# Designing a minibinder for a ketosteroid isomerase-like protein

The starting design is a 65-residue minibinder that rests its second and third helices and its C-terminal tail against a bacterial ketosteroid isomerase-like protein. All structures and outcomes here are computed, so experiments might show something different.

Target sequence: MEIERTLRELTDRQAITDLIHAYCERFDRNDPEGVAALFTPDAVIDYNPDTPNILGADMASTIAVGLRDLFAASSHHVSNVMITLEGEDEAQSLCYIDAWHRYRDGSPDGFLWGRYLNRYRRTADGWRITRLLLQGAGTIDFHRERMHGIGRA

Starting design: MSYVEQFEELLDRLVNEPLSDKESNKIFKEAYKAAKKLEKEDKSPEAKKLVDKQIRSLAEVMIPP

Structure prediction before any mutation:
């Protein structure tokens, strides 16, 4: 095992972790273009089995609707980050997500507890998200009620 | 067709048609535009409540968590 390979793997894990953190920070900062930049244009964002997926190319416009018309504030926190490198240029991750929203329409604050299952690819511009899947553990007053289950028996 | 009717037709397609993801994202954008046009055209409290409901309907389908 060469030091160079170990350093590359550690750097790759950090770069992928940085994408996950940036998703939360940019969303909460009202930066839909900044969030979309974390994805490849052909990325598939899958929030539940019964609704359409969002494509990476459409992520900025979709988030902008939420930020403009639905969310007055938000706080996204990730934890329990687990990354699996798949060769040199692909990876996947699991992390837990806690999300809180205040809504512009005066509805009660919304809460989500869930997980993101993501896939990544190394591009010419660095690592990018190619798939995001949300699994919902539970919600309170949240703007999306249907989600993939976590698979508990 | 009124903006309310346009929105209802587009939402029905999003929910009930077997659309590709690309088509669904396009129709979402069109539905949102119809809601914003209604909001711009009619400033009454009744219209505001309807637009809020329209945005919530879109959130169930397409707006990120």
């Amino acid at each position: 095992m060469e030091i160079e390979r170990t350093l590359r793997e550690l750097t790759d894990r950090q770069a992928i972790t940085d994408l996950i953190h940036a998703y939360c920070e940019r969303f909460d900062r009202n930066d839909p273009e900044g969030v979309a930049a974390l994805f490849t244009p052909d990325a598939v964002i899958d929030y539940n089995p019964d609704t359409p997926n969002i494509l990476g190319a459409d992520m900025a416009s979709t988030i902008a609707v939420g930020l403009r018309d639905l969310f007055a504030a938000s706080s996204h926190h990730v934890s329990n980050v687990m990354i699996t490198l798949e060769g040199e240029d692909e990876a996947q991750s699991l992390c837990y997500i806690d999300a809180w929203h205040r809504y512009r329409d005066g509805s009660p604050d919304g809460f989500l507890w869930g997980r993101y299952l993501n896939r990544y690819r190394r591009t010419a511009d660095g690592w990018r998200i190619t798939r995001l899947l949300l699994q919902g553990a539970g919600t309170i007053d949240f703007h999306r009620e249907r989600m993939h289950g976590i698979g508990r028996a | 067709m009124s903006y309310v009717e346009q929105f209802e037709e587009l939402l029905d397609r999003l929910v009930n048609e077997p659309l590709s993801d690309k088509e669904s994202n396009k129709i979402f954008k069109e539905a949102y535009k119809a809601a914003k046009k209604l909001e711009k055209e009619d400033k009454s409290p009744e219209a505001k409540k309807l637009v809020d409901k329209q945005i919530r309907s879109l959130a169930e389908v397409m707006i990120p968590p």

The binder's second helix runs along the target from Pro52 to Asp69. Its third helix reaches target Asp105 and the loop around His143, while its tail lies among aromatic and aliphatic side chains.

## 1. Arginine in place of Asn25

Binder Asn25, in the second helix, hydrogen-bonds to the backbone of target Asn53 and touches Asp58. Should we expect arginine to leave binding intact, or change it?

Prediction: Change it, much for the worse. The candidate has no reliable modelled placement, so its contacts are unknown. Arginine may be too long to replace asparagine's close backbone bond.

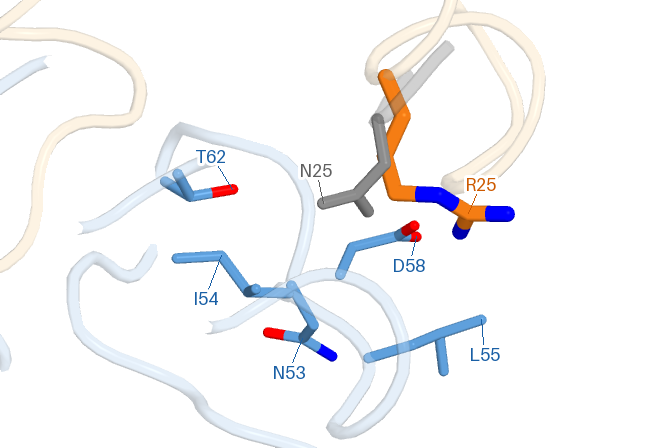
Arginine (orange) in place of binder Asn25 (gray), with target Asn53, Leu55 and Asp58 (blue). Throughout, dashed lines are the polar contacts of just the one model drawn; the text goes by what most predictions agree on, which may be fewer bonds.

## 2. Leucine in place of Phe28

Binder Phe28, in the second helix, lies against target Thr62 and Val65. Imagine a version differing only by leucine here: how would its predicted affinity compare?

Prediction: Lower than the starting design's. Leucine loses both partners and only grazes target Pro52, suggesting that the larger ring is needed to reach the target helix.

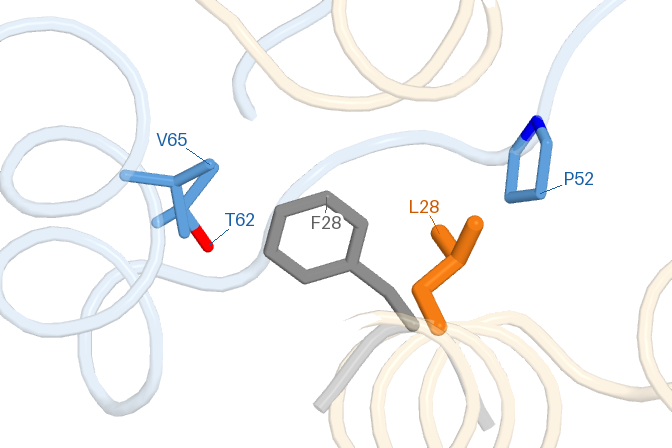
Leucine in place of binder Phe28, with target Pro52, Thr62 and Val65.

## 3. Aspartate in place of Lys36

Binder Lys36, in the second helix, forms a salt bridge with target Asp69. Does aspartate render the binder less effective?

Prediction: No, about equally effective. Aspartate pairs with target Arg68 instead, so one salt bridge plausibly compensates for the other. Lysine stays.

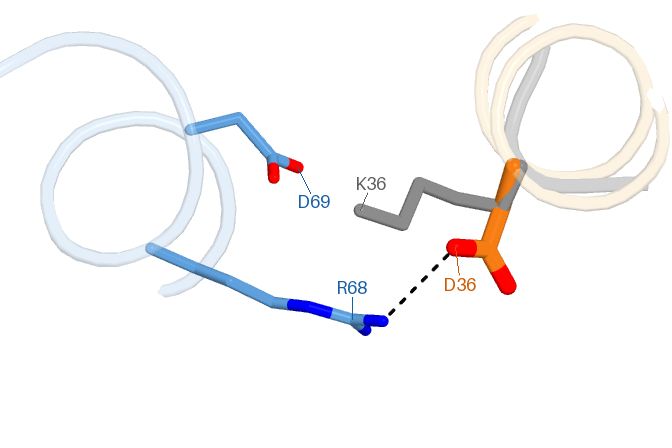
Aspartate in place of binder Lys36, with target Arg68 and Asp69.

## 4. Leucine in place of Glu60

Binder Glu60, in the third helix, sits near target Glu145, which is also negative. If leucine were substituted, would binding suffer?

Prediction: No, binding would improve. Leucine rests against target Glu145, probably replacing charge repulsion with useful packing. This candidate becomes the best design so far.

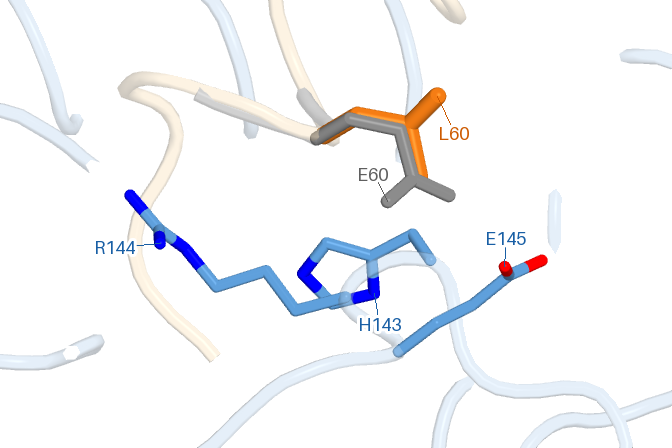
Leucine in place of binder Glu60, with target His143, Arg144 and Glu145.

## 5. Alanine in place of Pro65

The binder's terminal Pro65 touches target Tyr47, Leu134, Phe142 and Arg144, and its backbone hydrogen-bonds to His76. Is binding worse or better with alanine?

Prediction: Worse. Alanine makes backbone hydrogen bonds to target Tyr23 and Tyr116, but packs only against Phe142. The new bonds apparently fail to repay the lost packing, and proline stays.

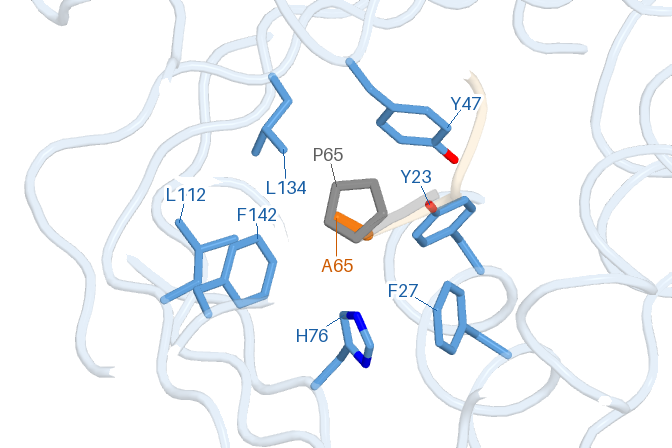
Alanine in place of binder Pro65, with target Tyr23, Tyr47, His76, Leu134 and Phe142.

## 6. Alanine in place of Asp21

Binder Asp21, in the second helix, hydrogen-bonds to both the backbone and side chain of target Asn53 and touches Leu55. Is the alanine variant a weaker or stronger partner?

Prediction: Weaker, it appears. Alanine still touches both target residues, but its methyl group cannot form hydrogen bonds, which likely explains the loss.

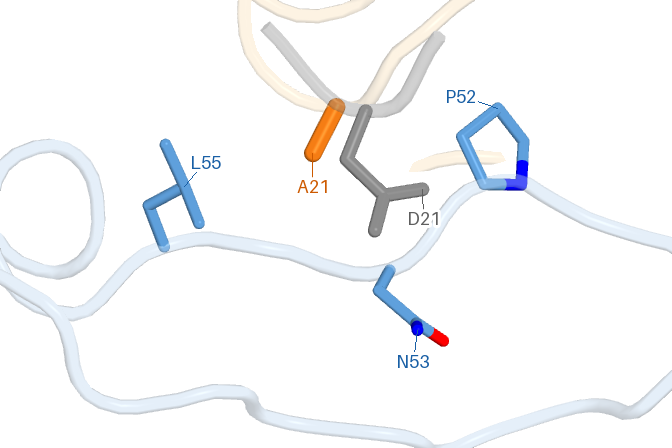
Alanine in place of binder Asp21, with target Pro52, Asn53 and Leu55.

## 7. Phenylalanine in place of Pro64

Pro64, in the binder's tail, nestles among target Phe27, Tyr47, Ile54, Thr62 and Ile63, with a backbone hydrogen bond to His143. Should we expect phenylalanine to preserve binding, or change it?

Prediction: Change it, greatly for the worse. Phenylalanine touches only target Tyr47 and Arg144, and the bond to His143 disappears. The bulky ring probably cannot fit where proline sits.

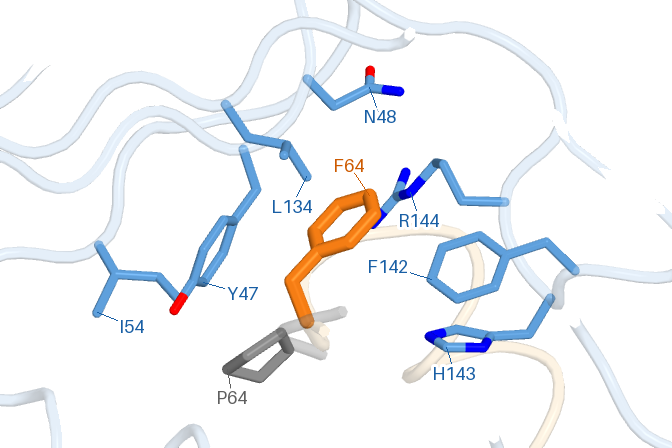
Phenylalanine in place of binder Pro64, with target Tyr47, Ile54, His143 and Arg144.

## 8. Valine in place of Ala59

Binder Ala59, in the third helix, touches target His143. Imagine the best design so far with valine here: how would its predicted affinity compare?

Prediction: Much lower. Valine adds contacts with target Leu70 and Phe71 and a backbone bond to Arg144, but binder Arg56 loses its packing against target Leu70 and Tyr103. The branched side chain may disturb the helix's seating, though the contacts do not fully explain so large a drop.

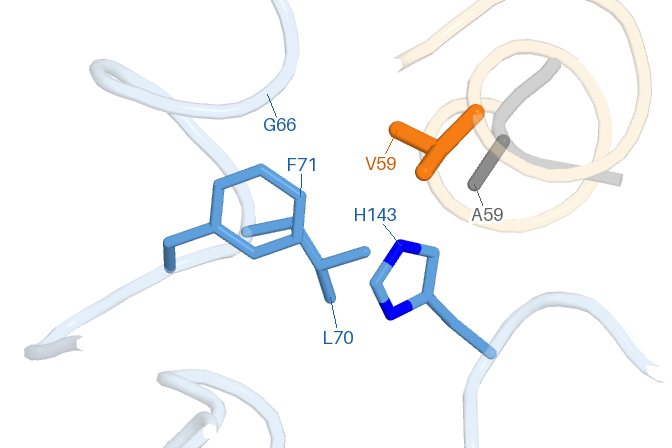
Valine in place of binder Ala59, with target Leu70, Phe71 and His143.

## 9. Proline in place of Asp21

Binder Asp21 hydrogen-bonds to target Asn53 and lies against Leu55. Does proline make the binder less effective?

Prediction: Yes, less effective. Proline keeps the packing without the hydrogen bonds. Binder Asn25 also trades its bond to target Asn53 for one to Asp58, and binder Lys29 loses its salt bridge. Disruption of this polar network is the likely cost.

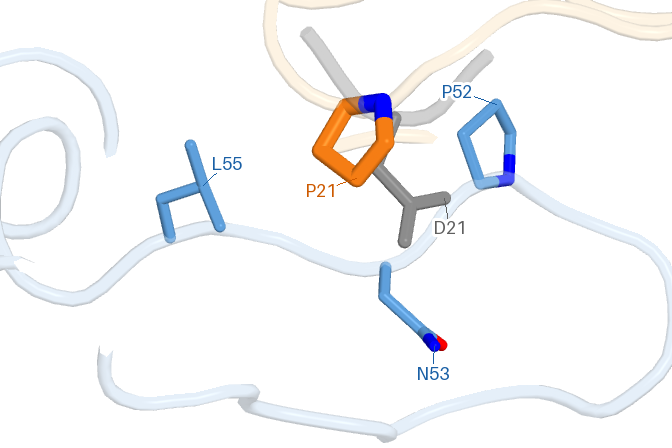
Proline in place of binder Asp21, with target Pro52, Asn53 and Leu55.

## 10. Isoleucine in place of Met62

Binder Met62 ends the third helix and touches target Pro52. Would binding suffer with isoleucine?

Prediction: Yes, severely. Isoleucine contacts target Ile54 instead, while binder Leu60, Val61 and Ile63 all lose some packing. Branching close to the backbone may displace a segment that flexible methionine leaves undisturbed.

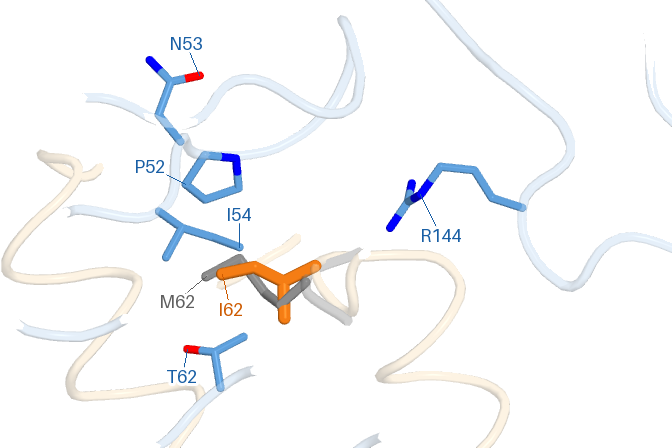
Isoleucine in place of binder Met62, with target Pro52, Ile54 and Thr62.

## 11. Asparagine in place of Asp21

Binder Asp21 presents a charged group to target Asn53, beside Leu55. Is binding worse or better with asparagine, its neutral counterpart?

Prediction: Far worse. Asparagine touches only target Leu55. Its amide replaces a hydrogen-bond acceptor with a donor, which may spoil the pairing with Asn53 despite the similar shape.

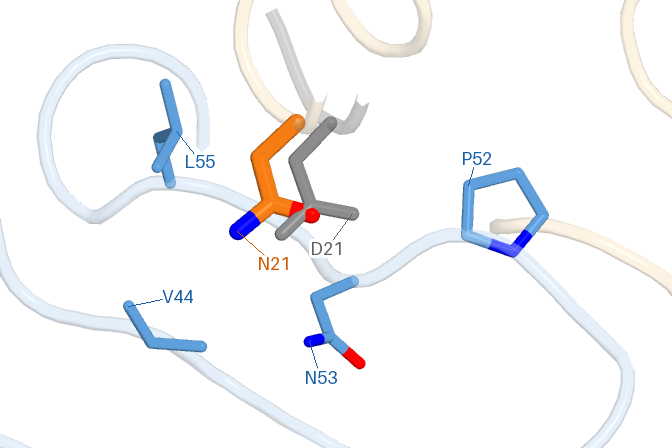
Asparagine in place of binder Asp21, with target Pro52, Asn53 and Leu55.

## 12. Glycine in place of Ile63

Binder Ile63 begins the tail, touching target Val65, Gly66 and Phe71, with a backbone hydrogen bond to Arg144. Is the glycine variant a weaker or stronger partner?

Prediction: Stronger, it appears. Glycine keeps only the backbone bond, and some nearby packing is lost, but binder Tyr32 gains hydrogen bonds to the backbone of target Ala64 and Val65. A small, flexible residue may let the tail and second helix settle better. Gly63 joins Leu60 in the best design so far.

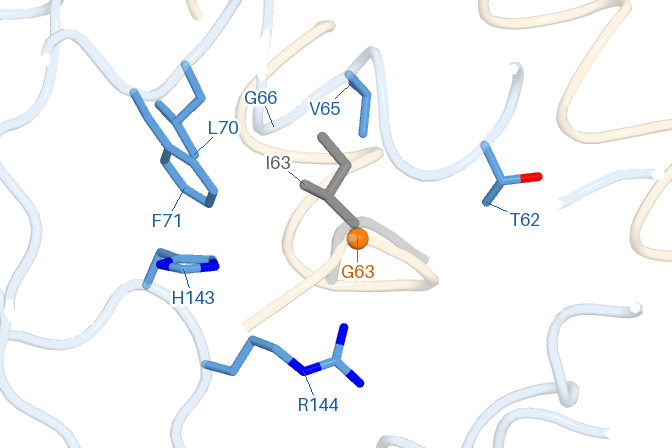
Glycine in place of binder Ile63, with target Val65, Gly66, Phe71 and Arg144.

## 13. Alanine in place of Pro65, with Gly63 present

Binder Pro65 now touches target Tyr47, Leu134 and Phe142, and its backbone bonds to His76 and His101. Should we expect alanine to leave binding intact, or change it?

Prediction: Change it, for the better. Alanine's backbone again bonds to target Tyr23 and Tyr116, but this time the residue keeps Tyr47 as well as Phe142. Only binder Gly63 distinguishes this design from candidate 5, so its flexibility plausibly allows both bonding and packing. Ala65 is carried forward.

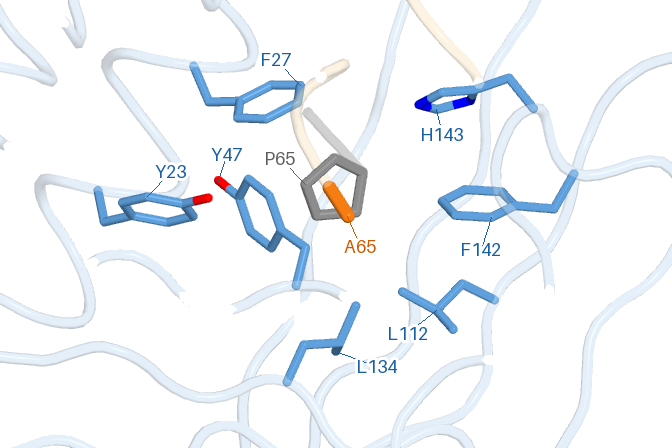
Alanine in place of binder Pro65, with target Tyr23, Tyr47, Leu134 and Phe142.

## 14. Phenylalanine in place of Pro64, between Gly63 and Ala65

Binder Pro64 now contacts target Phe27, Tyr47, Ile63, Gly66, Leu67 and Phe71, and its backbone bonds to His143. Imagine changing only this residue to phenylalanine: how would predicted affinity compare?

Prediction: Far lower. Phenylalanine keeps the backbone bond but exchanges target Phe27, Tyr47 and Leu67 for Thr62 and Val65. Binder Tyr32 also loses its bonds to the target backbone. With either tail, the site seems to suit compact proline.

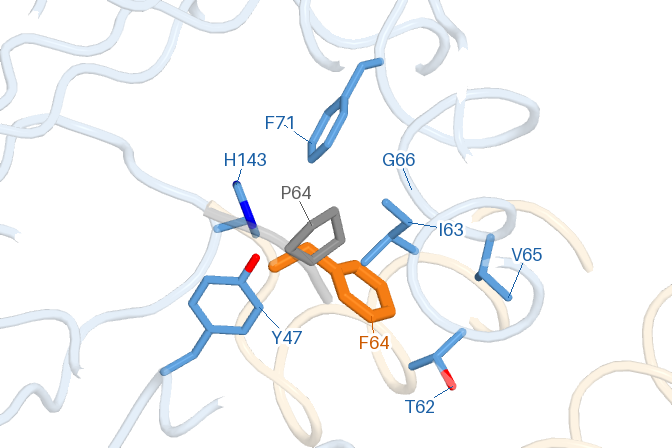
Phenylalanine in place of binder Pro64, with target Thr62, Ile63, Val65, Phe71 and His143.

## 15. Asparagine in place of Ser24

Binder Ser24, in the second helix, touches target Pro52. Does asparagine render the binder less effective?

Prediction: No, about as effective. Asparagine makes the same contact and nothing else shifts, suggesting room for a slightly larger polar group. Serine stays.

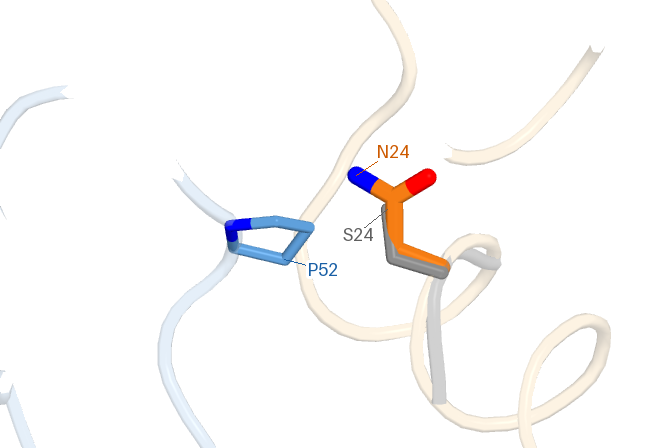
Asparagine in place of binder Ser24, with target Pro52.

## 16. Alanine in place of Asp21, with Gly63 and Ala65 present

Binder Asp21 still hydrogen-bonds to target Asn53 and touches Leu55. If alanine were substituted now, would binding suffer?

Prediction: Yes, greatly. Alanine retains only target Leu55, and binder Tyr32 loses its bonds to the target backbone. Aspartate may help position the whole second helix, a role the altered tail does not replace.

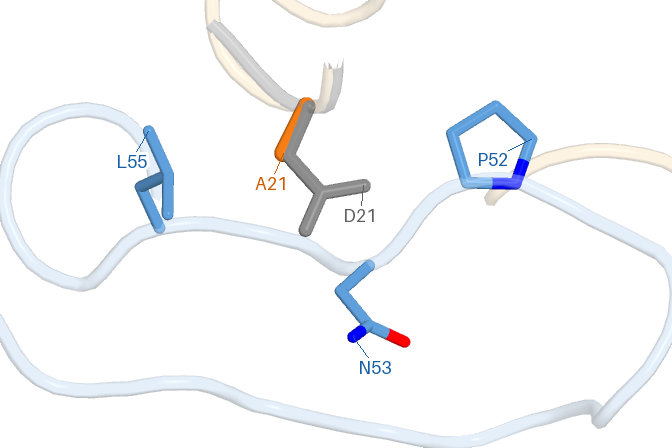
Alanine in place of binder Asp21, with target Pro52, Asn53 and Leu55.

## What this target wants from a binder

The best design overall is candidate 13, with leucine in place of Glu60, glycine in place of Ile63 and alanine in place of Pro65. It is predicted to bind far better than the starting design, and its interface is modelled with confidence.

Final design: MSYVEQFEELLDRLVNEPLSDKESNKIFKEAYKAAKKLEKEDKSPEAKKLVDKQIRSLALVMGPA

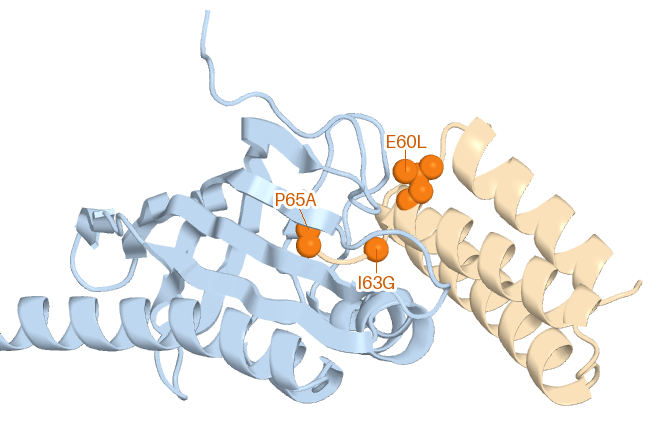
The final complex, with the target pale blue, the binder pale orange and the substituted side chains as orange spheres.

On the binder's second helix, the predictions favor Asp21 and Asn25 for hydrogen bonding to target Asn53, and aromatic Phe28 against target Thr62 and Val65. Binder positions 24 and 36 tolerate the polar alternatives tried. On the third helix, they favor small Ala59, uncharged Leu60 beside target Glu145, and unbranched Met62. In the tail, they favor flexible Gly63, compact Pro64 and small Ala65, with alanine helping only once glycine is present.

The predictions argue against giving up aspartate at binder position 21, shrinking the ring at 28, or placing a negative charge at 60. They also disfavor long arginine at 25, branching near the backbone at 59 or 62, and a bulky aromatic ring at 64.